Designing a minibinder against the urease accessory protein UreE

Target, UreE from Acidobacteriota (possibly a single domain): MPETARGYVHDTITLGWEERIKARGRRRTDGGVEFGTTLPRGTVLQDGDCFVFDEHRLRVAVVARREPVFVIKPATPAEWGLFAYQIGNSHQPLMFTEHEIVCPAVPGLEPVLSYHRIPYAPGLRAFTPVAQGPGHEHRL

Starting binder, 79 residues: VKTSKKVTLTLKELSELSASFLVPDKSSKFVSSAKFESNKNGGLPYKNRRLLLSKADWEKLDDDDDDDVEFEVEIEEEQ

The predicted pose of the binder on its target:
């Protein structure tokens, strides 16, 4: 048994997706502890990721907040490609599951889906957008 | 025996160490001793050493993506 597991305070930091895509900054745990992170650019904080401060005997686990989303179930390979393209071209975030395109319920997203006549249903999910790279590619 | 030295690191260089800093109760300096454990962010660099920032340098840490911001970092190492 690791000696470092004993005597530790176990804290959490509950973050939405917009907070989890930011790898750098000053933060406050759910227990009120202030800390700062400088993780490599592009690092996304995932549910269950843990900051371990051995000197202070503190573990801070990331908890991904469940958030309102729109769930899209494309029926054909062509729909998968078309819907993902239309959402991305409108500069809206998305993620993929085996059977779904999932978008956060942020302002402006529902008008994009309605405009393109993309069928969707409301849901509640931990959302992690697909990677966008260090800069956005030029808009089409 | 512990030694220390001061180096200047850019935010990019500091980030490559995957440093995290705790606000101390009793010190004017902020200390890195965090490991970042992740199943999905595997392969991030980690070195088990103390990095110290002044409060002034701590206050330069924000969500800004300016990789060229410089920090004066005190590194404590065991010999």
């Amino acid at each position: 048994m690791p000696e470092t597991a004993r005597g530790y305070v176990h804290d959490t930091i509950t973050l939405g997706w917009e907070e989890r895509i930011k790898a750098r900054g000053r933060r406050r745990t759910d227990g009120g502890v202030e800390f700062g992170t400088t993780l490599p650019r592009g690092t996304v904080l995932q549910d269950g990721d843990c900051f371990v401060f051995d000197e202070h005997r503190l573990r801070v686990a990331v908890v991904a907040r469940r958030e309102p989303v729109f769930v899209i179930k494309p029926a054909t390979p062509a729909e998968w490609g078309l819907f993902a393209y239309q959402i991305g071209n409108s500069h809206q975030p998305l993620m993929f599951t085996e059977h779904e395109i999932v978008c956060p319920a942020v302002p402006g997203l529902e008008p994009v889906l309605s405009y393109h006549r993309i069928p969707y249903a409301p849901g509640l999910r931990a959302f992690t957008p697909v990677a966008q790279g260090p800069g956005h590619e030029h808009r089409l | 025996v512990k030694t220390s030295k001061k180096v200047t690191l850019t935010l990019k260089e500091l980030s490559e160490l995957s440093a995290s800093f705790l606000v101390p109760d009793k010190s004017s300096k902020f200390v890195s001793s965090a490991k970042f454990e992740s199943n999905k962010n595997g392969g991030l660099p980690y070195k088990n050493r103390r990095l110290l920032l002044s409060k002034a340098d701590w206050e330069k840490l924000d969500d800004d993506d300016d990789d060229d911001v410089e920090f004066e970092v005190e590194i404590e190492e065991e010999q």

The target's site includes two strand segments, Glu34 to Thr38 and Asp49 to Phe53, which pair with the binder's second and third strands. Target Leu39, Phe51 and Phe53 offer a nonpolar surface, while Arg24, Arg26 and Arg41 bring positive charge near an acidic binder loop.

All structures and binding effects here are model predictions, and experiments might show something different. Each step makes one change to the parent sequence, meaning the best design so far.

What happens when binder Trp58, in the second helix, is changed to Phe? Predicted binding is about the same, and the change is not kept. The smaller ring still lies against target Arg26, Phe35 and Gly36, and it also reaches Glu34. Either aromatic side chain seems able to cover this patch.

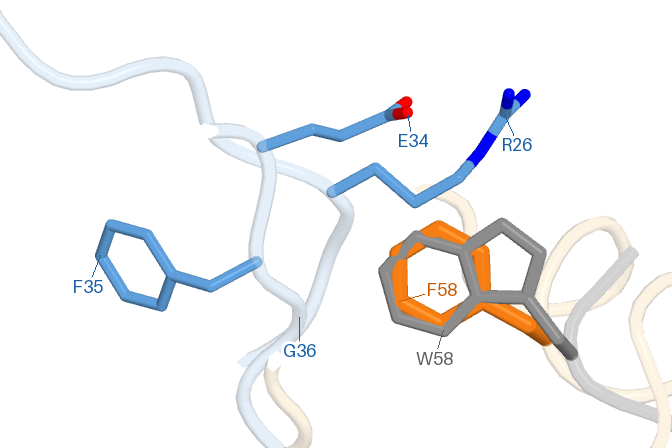
Trp58 to Phe beside target Arg26, Glu34, Phe35 and Gly36, with the old side chain gray, the new one orange and target residues blue. In every panel, a dashed line is a polar contact in that particular model; some don't hold up in repeat predictions, and the text doesn't count them.

How does binder Phe21 to Tyr fare in the second strand? It makes no real difference to predicted binding, so Phe stays. Both residues pair with target Gly36 through the backbone, which needs no particular side chain. Tyr adds contact with target Thr38, without evident benefit.

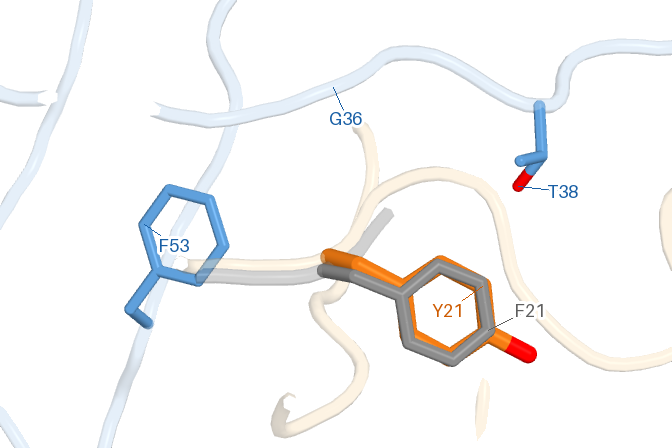
Phe21 to Tyr, with target Gly36, Thr38 and Phe53.

What comes of binder Asp62 to Val, in the acidic loop? Predicted binding holds level, and the parent sequence stands. Asp only grazes target Arg24 and Gly25, and Val grazes these and Arg26. With no salt bridge to lose, this charge appears dispensable.

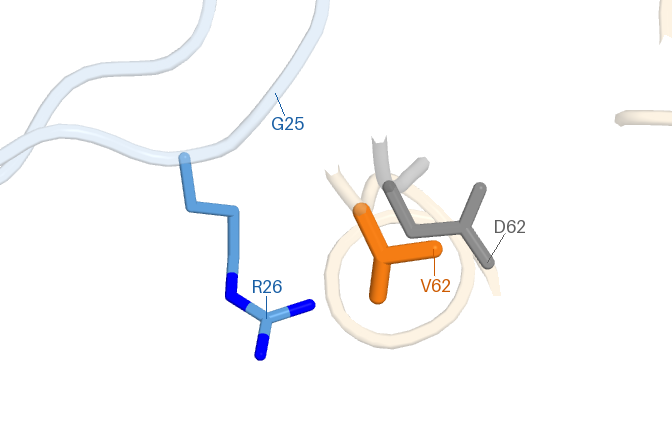
Asp62 to Val, near target Gly25 and Arg26.

What does binder Ser15 to Leu do in the first helix? Predicted binding is weaker, and Ser is retained. Leu rests against target Thr38 and Leu39 but cannot make Ser's hydrogen bond to target Arg24. Binder Asp65 also loses its salt bridge to target Arg41. The added nonpolar contact probably fails to repay these polar losses.

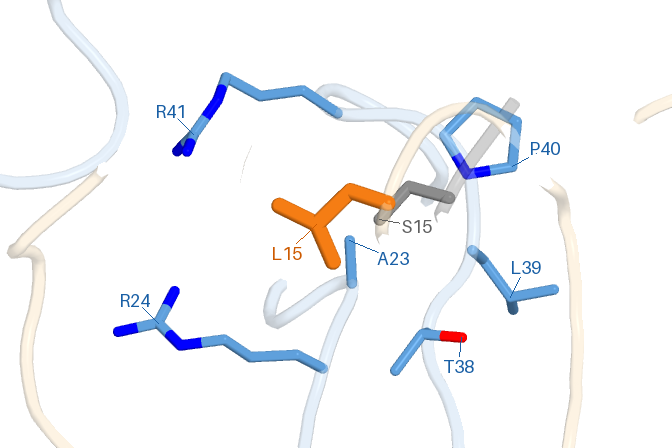
Ser15 to Leu, with target Arg24, Thr38, Leu39 and Arg41.

What follows from binder Ser20 to Ala, in the second strand? The result is a better predicted binder and becomes the parent sequence. Ser touches target Thr37 and Phe53, whereas Ala nestles against Phe51 and Phe53. A methyl group likely suits these rings better than a hydroxyl, which is costly to bury. Nearby, binder Ala19 gains contact with target Phe51 and binder Phe21 with target Thr38, although binder Leu14 leaves Thr38.

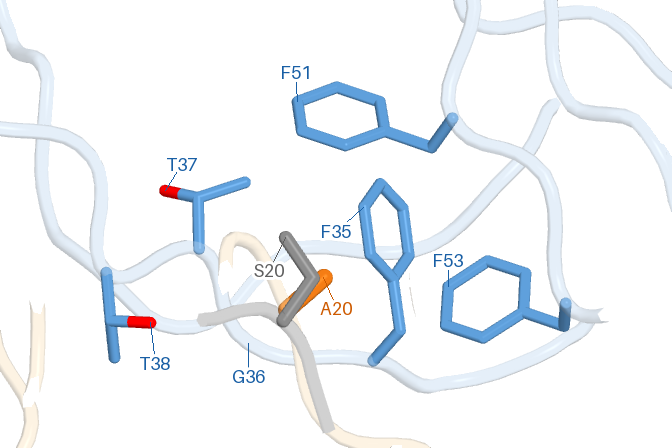
Ser20 to Ala, with target Thr37, Phe51 and Phe53.

How does binder Leu61 to Thr, just past the second helix, turn out? Predicted binding is roughly unchanged, and the change is set aside. Leu covers target Gly25, Arg26, Gly36 and Thr38 and makes a backbone hydrogen bond to Arg26, while Thr merely brushes Arg24. New contacts from binder Ala19 and Tyr46 to target Leu39, and from binder Asp62 to target Arg26, may offset the loss.

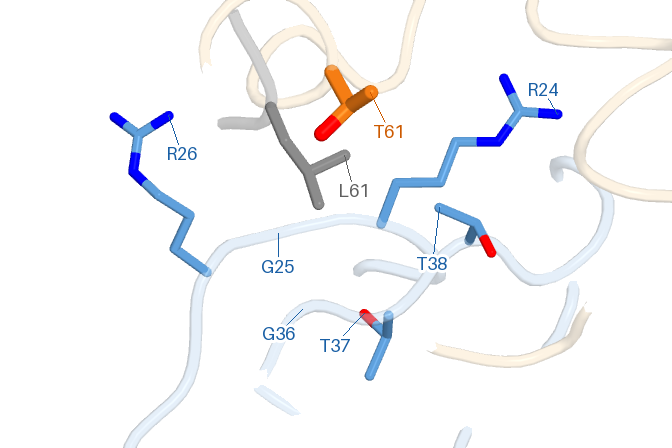
Leu61 to Thr, with target Arg24, Gly25, Arg26, Gly36 and Thr38.

What is the effect of binder Ala34 to Gly, in the third strand? Predicted binding is stronger, and Gly34 joins Ala20 in the parent sequence. Ala touches target Phe53, whereas Gly has no lasting target contact, and neighboring binder Lys35 gains contact with target Val52. Removing the methyl may let the strand settle differently, but the contacts do not clearly explain the gain.

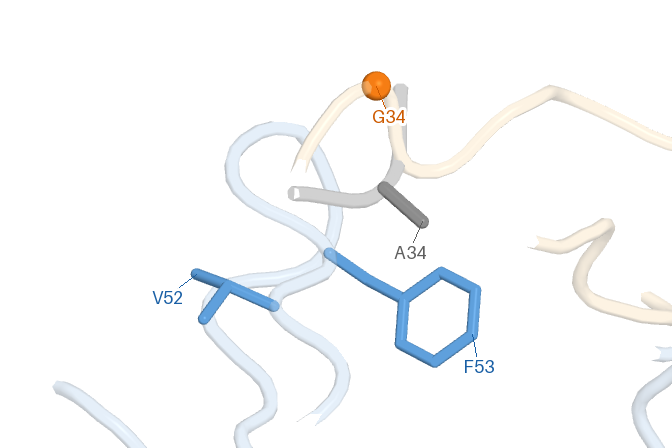
Ala34 to Gly, beside target Val52 and Phe53.

What does binder Leu61 to Thr do now that Gly34 is present? This variant is a poorer predicted binder, so Leu remains. Thr gives up Leu's contacts with target Gly25, Gly36 and Thr38 and only skims Arg26, while binder Asp65 loses a salt bridge to target Arg24. The short, polar side chain covers this patch poorly in both attempts, but the cost seems to depend on the rest of the binder.

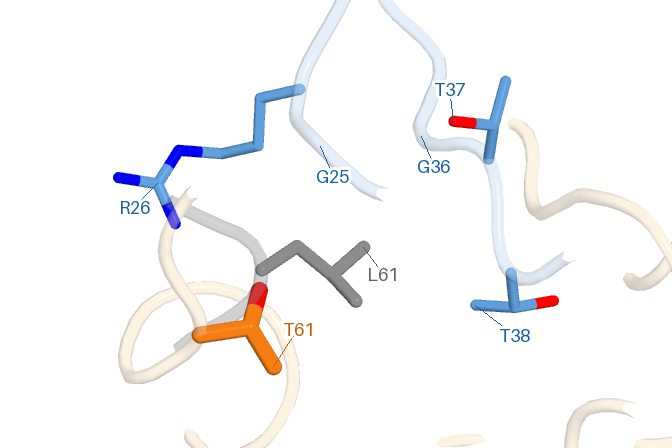
Leu61 to Thr, with target Gly25, Arg26, Gly36 and Thr38.

What happens with binder Asp66 to Asn, in the acidic loop? Predicted binding hardly moves, and Asp stays. Both side chains make only glancing contact with target Arg41, which suggests that this charge contributes little.

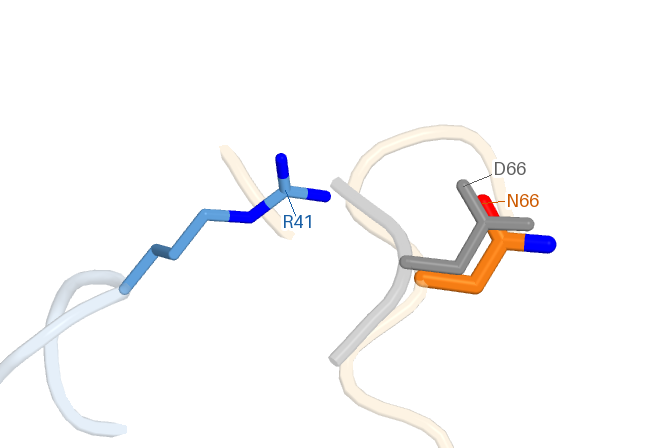
Asp66 to Asn, near target Arg41.

How does binder Glu37 to Arg fare in the third strand? The two are comparable predicted binders, and the parent sequence is kept. Glu touches target Val52 and forms a salt bridge with Arg59. Arg turns instead toward target Met1 and Glu3, bridging to the latter. Backbone pairing with target Cys50 survives, so one ion pair apparently substitutes for another.

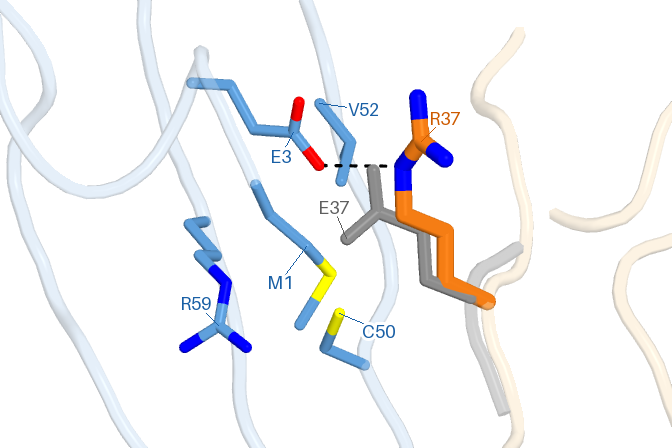
Glu37 to Arg, with target Met1, Glu3, Cys50, Val52 and Arg59.

What comes of binder Phe36 to Tyr, in the same strand? Predicted binding stays much as it is, and Phe is retained. Either ring sits against target Leu39, Leu45, Asp49 and Phe51. Tyr adds a hydrogen bond to Asp49, which may only repay the cost of taking its hydroxyl out of water.

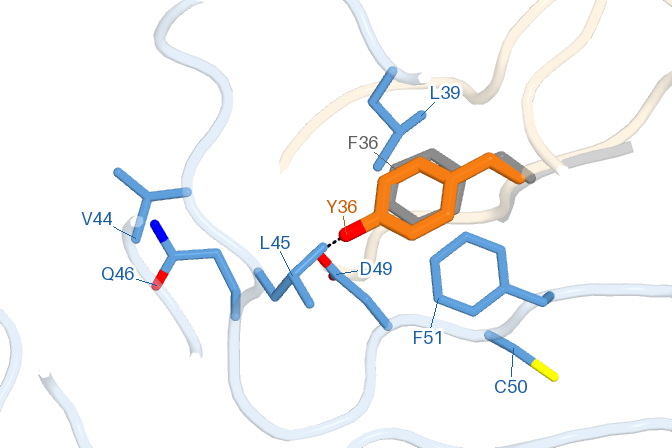
Phe36 to Tyr, with target Leu39, Leu45, Asp49 and Phe51.

What does binder Trp58 to Phe do alongside Ala20 and Gly34? Here predicted binding is stronger, and Phe58 is carried forward. As before, Phe keeps the contacts with target Arg26, Phe35 and Gly36 and adds Glu34. This time binder Leu11 also gains contact with target Thr38, and binder Ala19 with target Leu39. Since the local contacts match the earlier, neutral step, the benefit probably depends on how the surrounding binder fits.

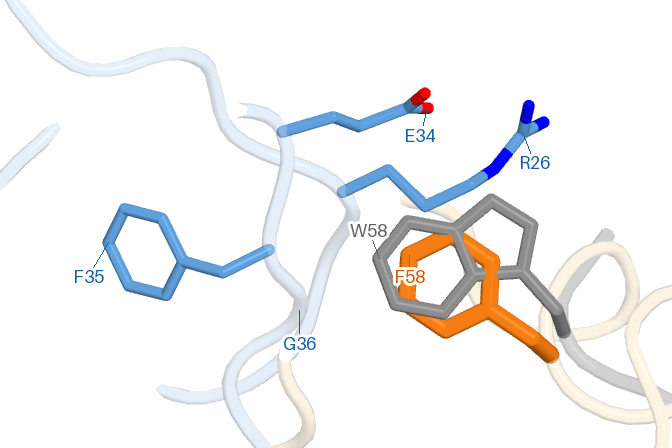
Trp58 to Phe, with target Arg26, Glu34, Phe35 and Gly36.

How does binder Leu61 to Phe turn out? It gives weaker predicted binding and is dropped. Phe covers target Gly25, Gly36 and Thr38 as Leu does, but the backbone hydrogen bond to target Arg26 disappears. The bulkier ring may displace the loop. Taken with the Thr variants, this suggests that a medium-sized nonpolar side chain fits best.

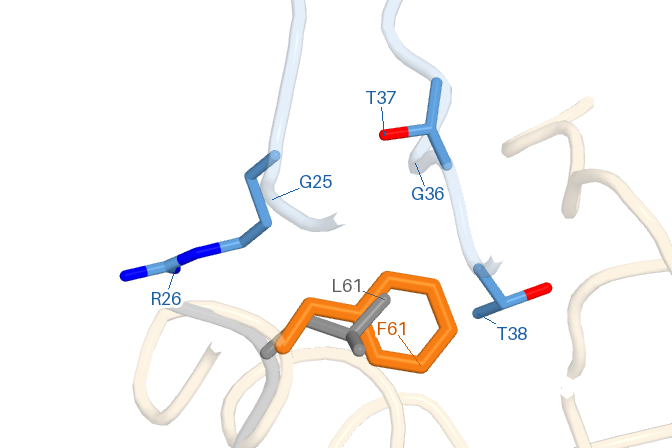
Leu61 to Phe, with target Gly25, Arg26, Gly36 and Thr38.

What follows from binder Ala20 to Arg? Predicted binding is far weaker, so Ala stays. Arg hydrogen-bonds to target Thr38 through the backbone and touches Leu39, but loses Phe51 and Phe53. In the binder's first helix, Leu11 loses target Thr38, and Ser15 loses target Leu39 and Pro40. A long, charged side chain likely cannot fit where the methyl sits, disturbing the nearby interface too.

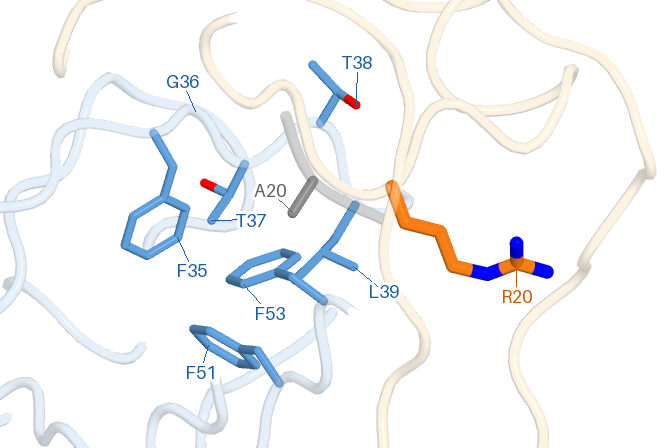
Ala20 to Arg, with target Thr38, Leu39, Phe51 and Phe53.

What is the effect of binder Pro45 to Ser, in the loop after the third strand? Predicted binding is essentially unaltered, and Pro remains. Neither residue keeps in contact with the target, and proline's rigidity seems unnecessary here.

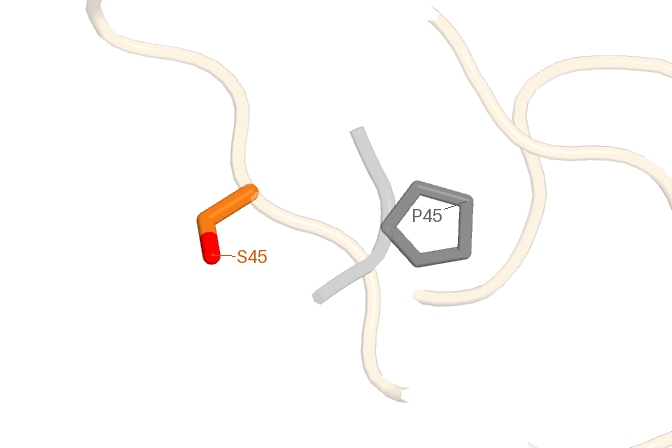
Pro45 to Ser, with the old binder laid onto the new pose and no target residue near enough to draw.

What does binder Glu37 to Arg do with Phe58 in place? Again predicted binding is similar, and Glu stays. The salt bridge switches from target Arg59 to Glu3, and contact with Val52 is lost, while backbone pairing with Cys50 holds. Either charge appears able to find a partner.

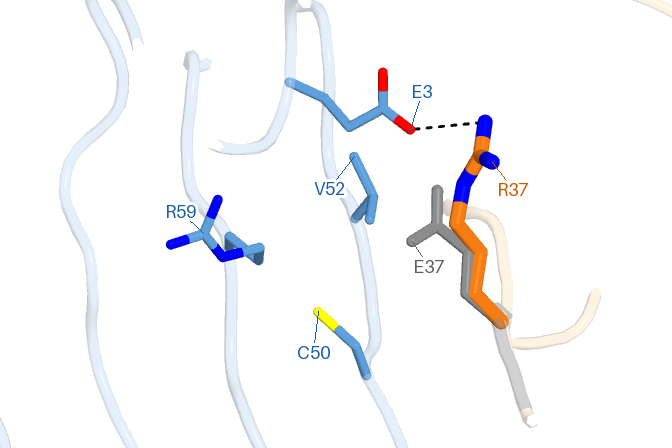
Glu37 to Arg, with target Glu3, Cys50, Val52 and Arg59.

How does binder Asp65 to Tyr fare in the acidic loop? The variant is a poorer predicted binder and is not kept. Asp forms salt bridges with target Arg24 and Arg41, plus a backbone hydrogen bond to Arg41, whereas Tyr makes no stable target contact. Binder Asp63 gains hydrogen bonds to the backbone of target Ala23 and Arg24, but these apparently cannot replace a carboxylate shared by two arginines.

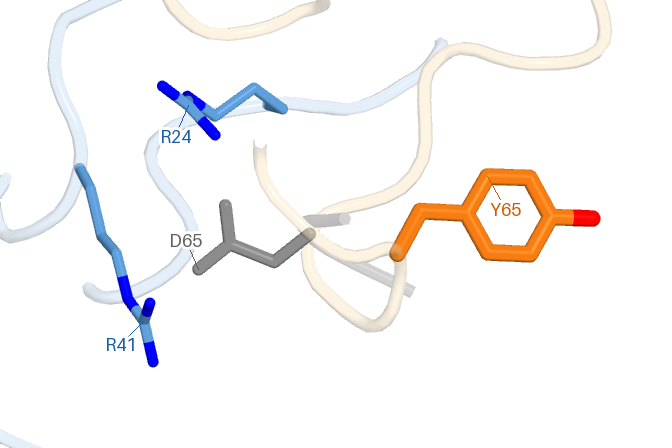
Asp65 to Tyr, with target Arg24 and Arg41.

What happens with binder Leu44 to Lys, in the loop after the third strand? Predicted binding is about even, and the parent sequence stands. Lys gives up Leu's contact with target Pro40. Binder Lys40 also loses target Gln46, and binder Asn41 loses its hydrogen bonds to target Val44 and Asp49. The contacts do not explain why these losses cost so little.

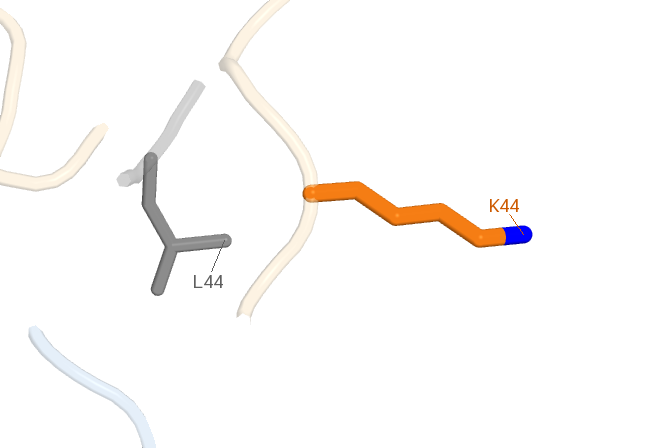
Leu44 to Lys, with the old binder laid onto the new pose and no target residue close enough to show.

The best design carries Ser20 to Ala, Ala34 to Gly and Trp58 to Phe. Its predicted binding is far stronger than that of the starting binder, and its interface is modelled with confidence.

Final binder: VKTSKKVTLTLKELSELSAAFLVPDKSSKFVSSGKFESNKNGGLPYKNRRLLLSKADFEKLDDDDDDDVEFEVEIEEEQ

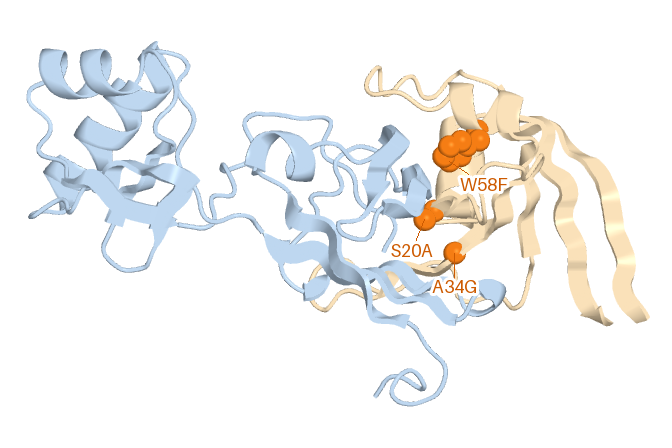
The whole final complex, with the target pale blue, the binder pale orange and side chains that differ from the start as orange spheres.

The predictions favor a binder that pairs with both target strands: binder positions 19, 21 and 23 with target Thr38, Gly36 and Glu34, and binder positions 35 and 37 with target Val52 and Cys50. Against target Phe51 and Phe53, they favor a small nonpolar side chain at binder position 20, with Gly preferred to Ala at nearby 34. Aromatic rings suit binder positions 36 and 58, with Phe ahead at 58 once Ala20 and Gly34 are present, and Leu suits 61. The target's arginines call for polar partners, notably binder Ser15 for Arg24 and binder Asp65 for both Arg24 and Arg41.

Binder position 37 accepts either charge, and positions 21, 44, 45, 62 and 66 tolerate the changes tried. The predictions argue most strongly against a long, charged residue at 20, and also against Thr or Phe at 61 and against trading the polar contacts at 15 or 65 for bulk.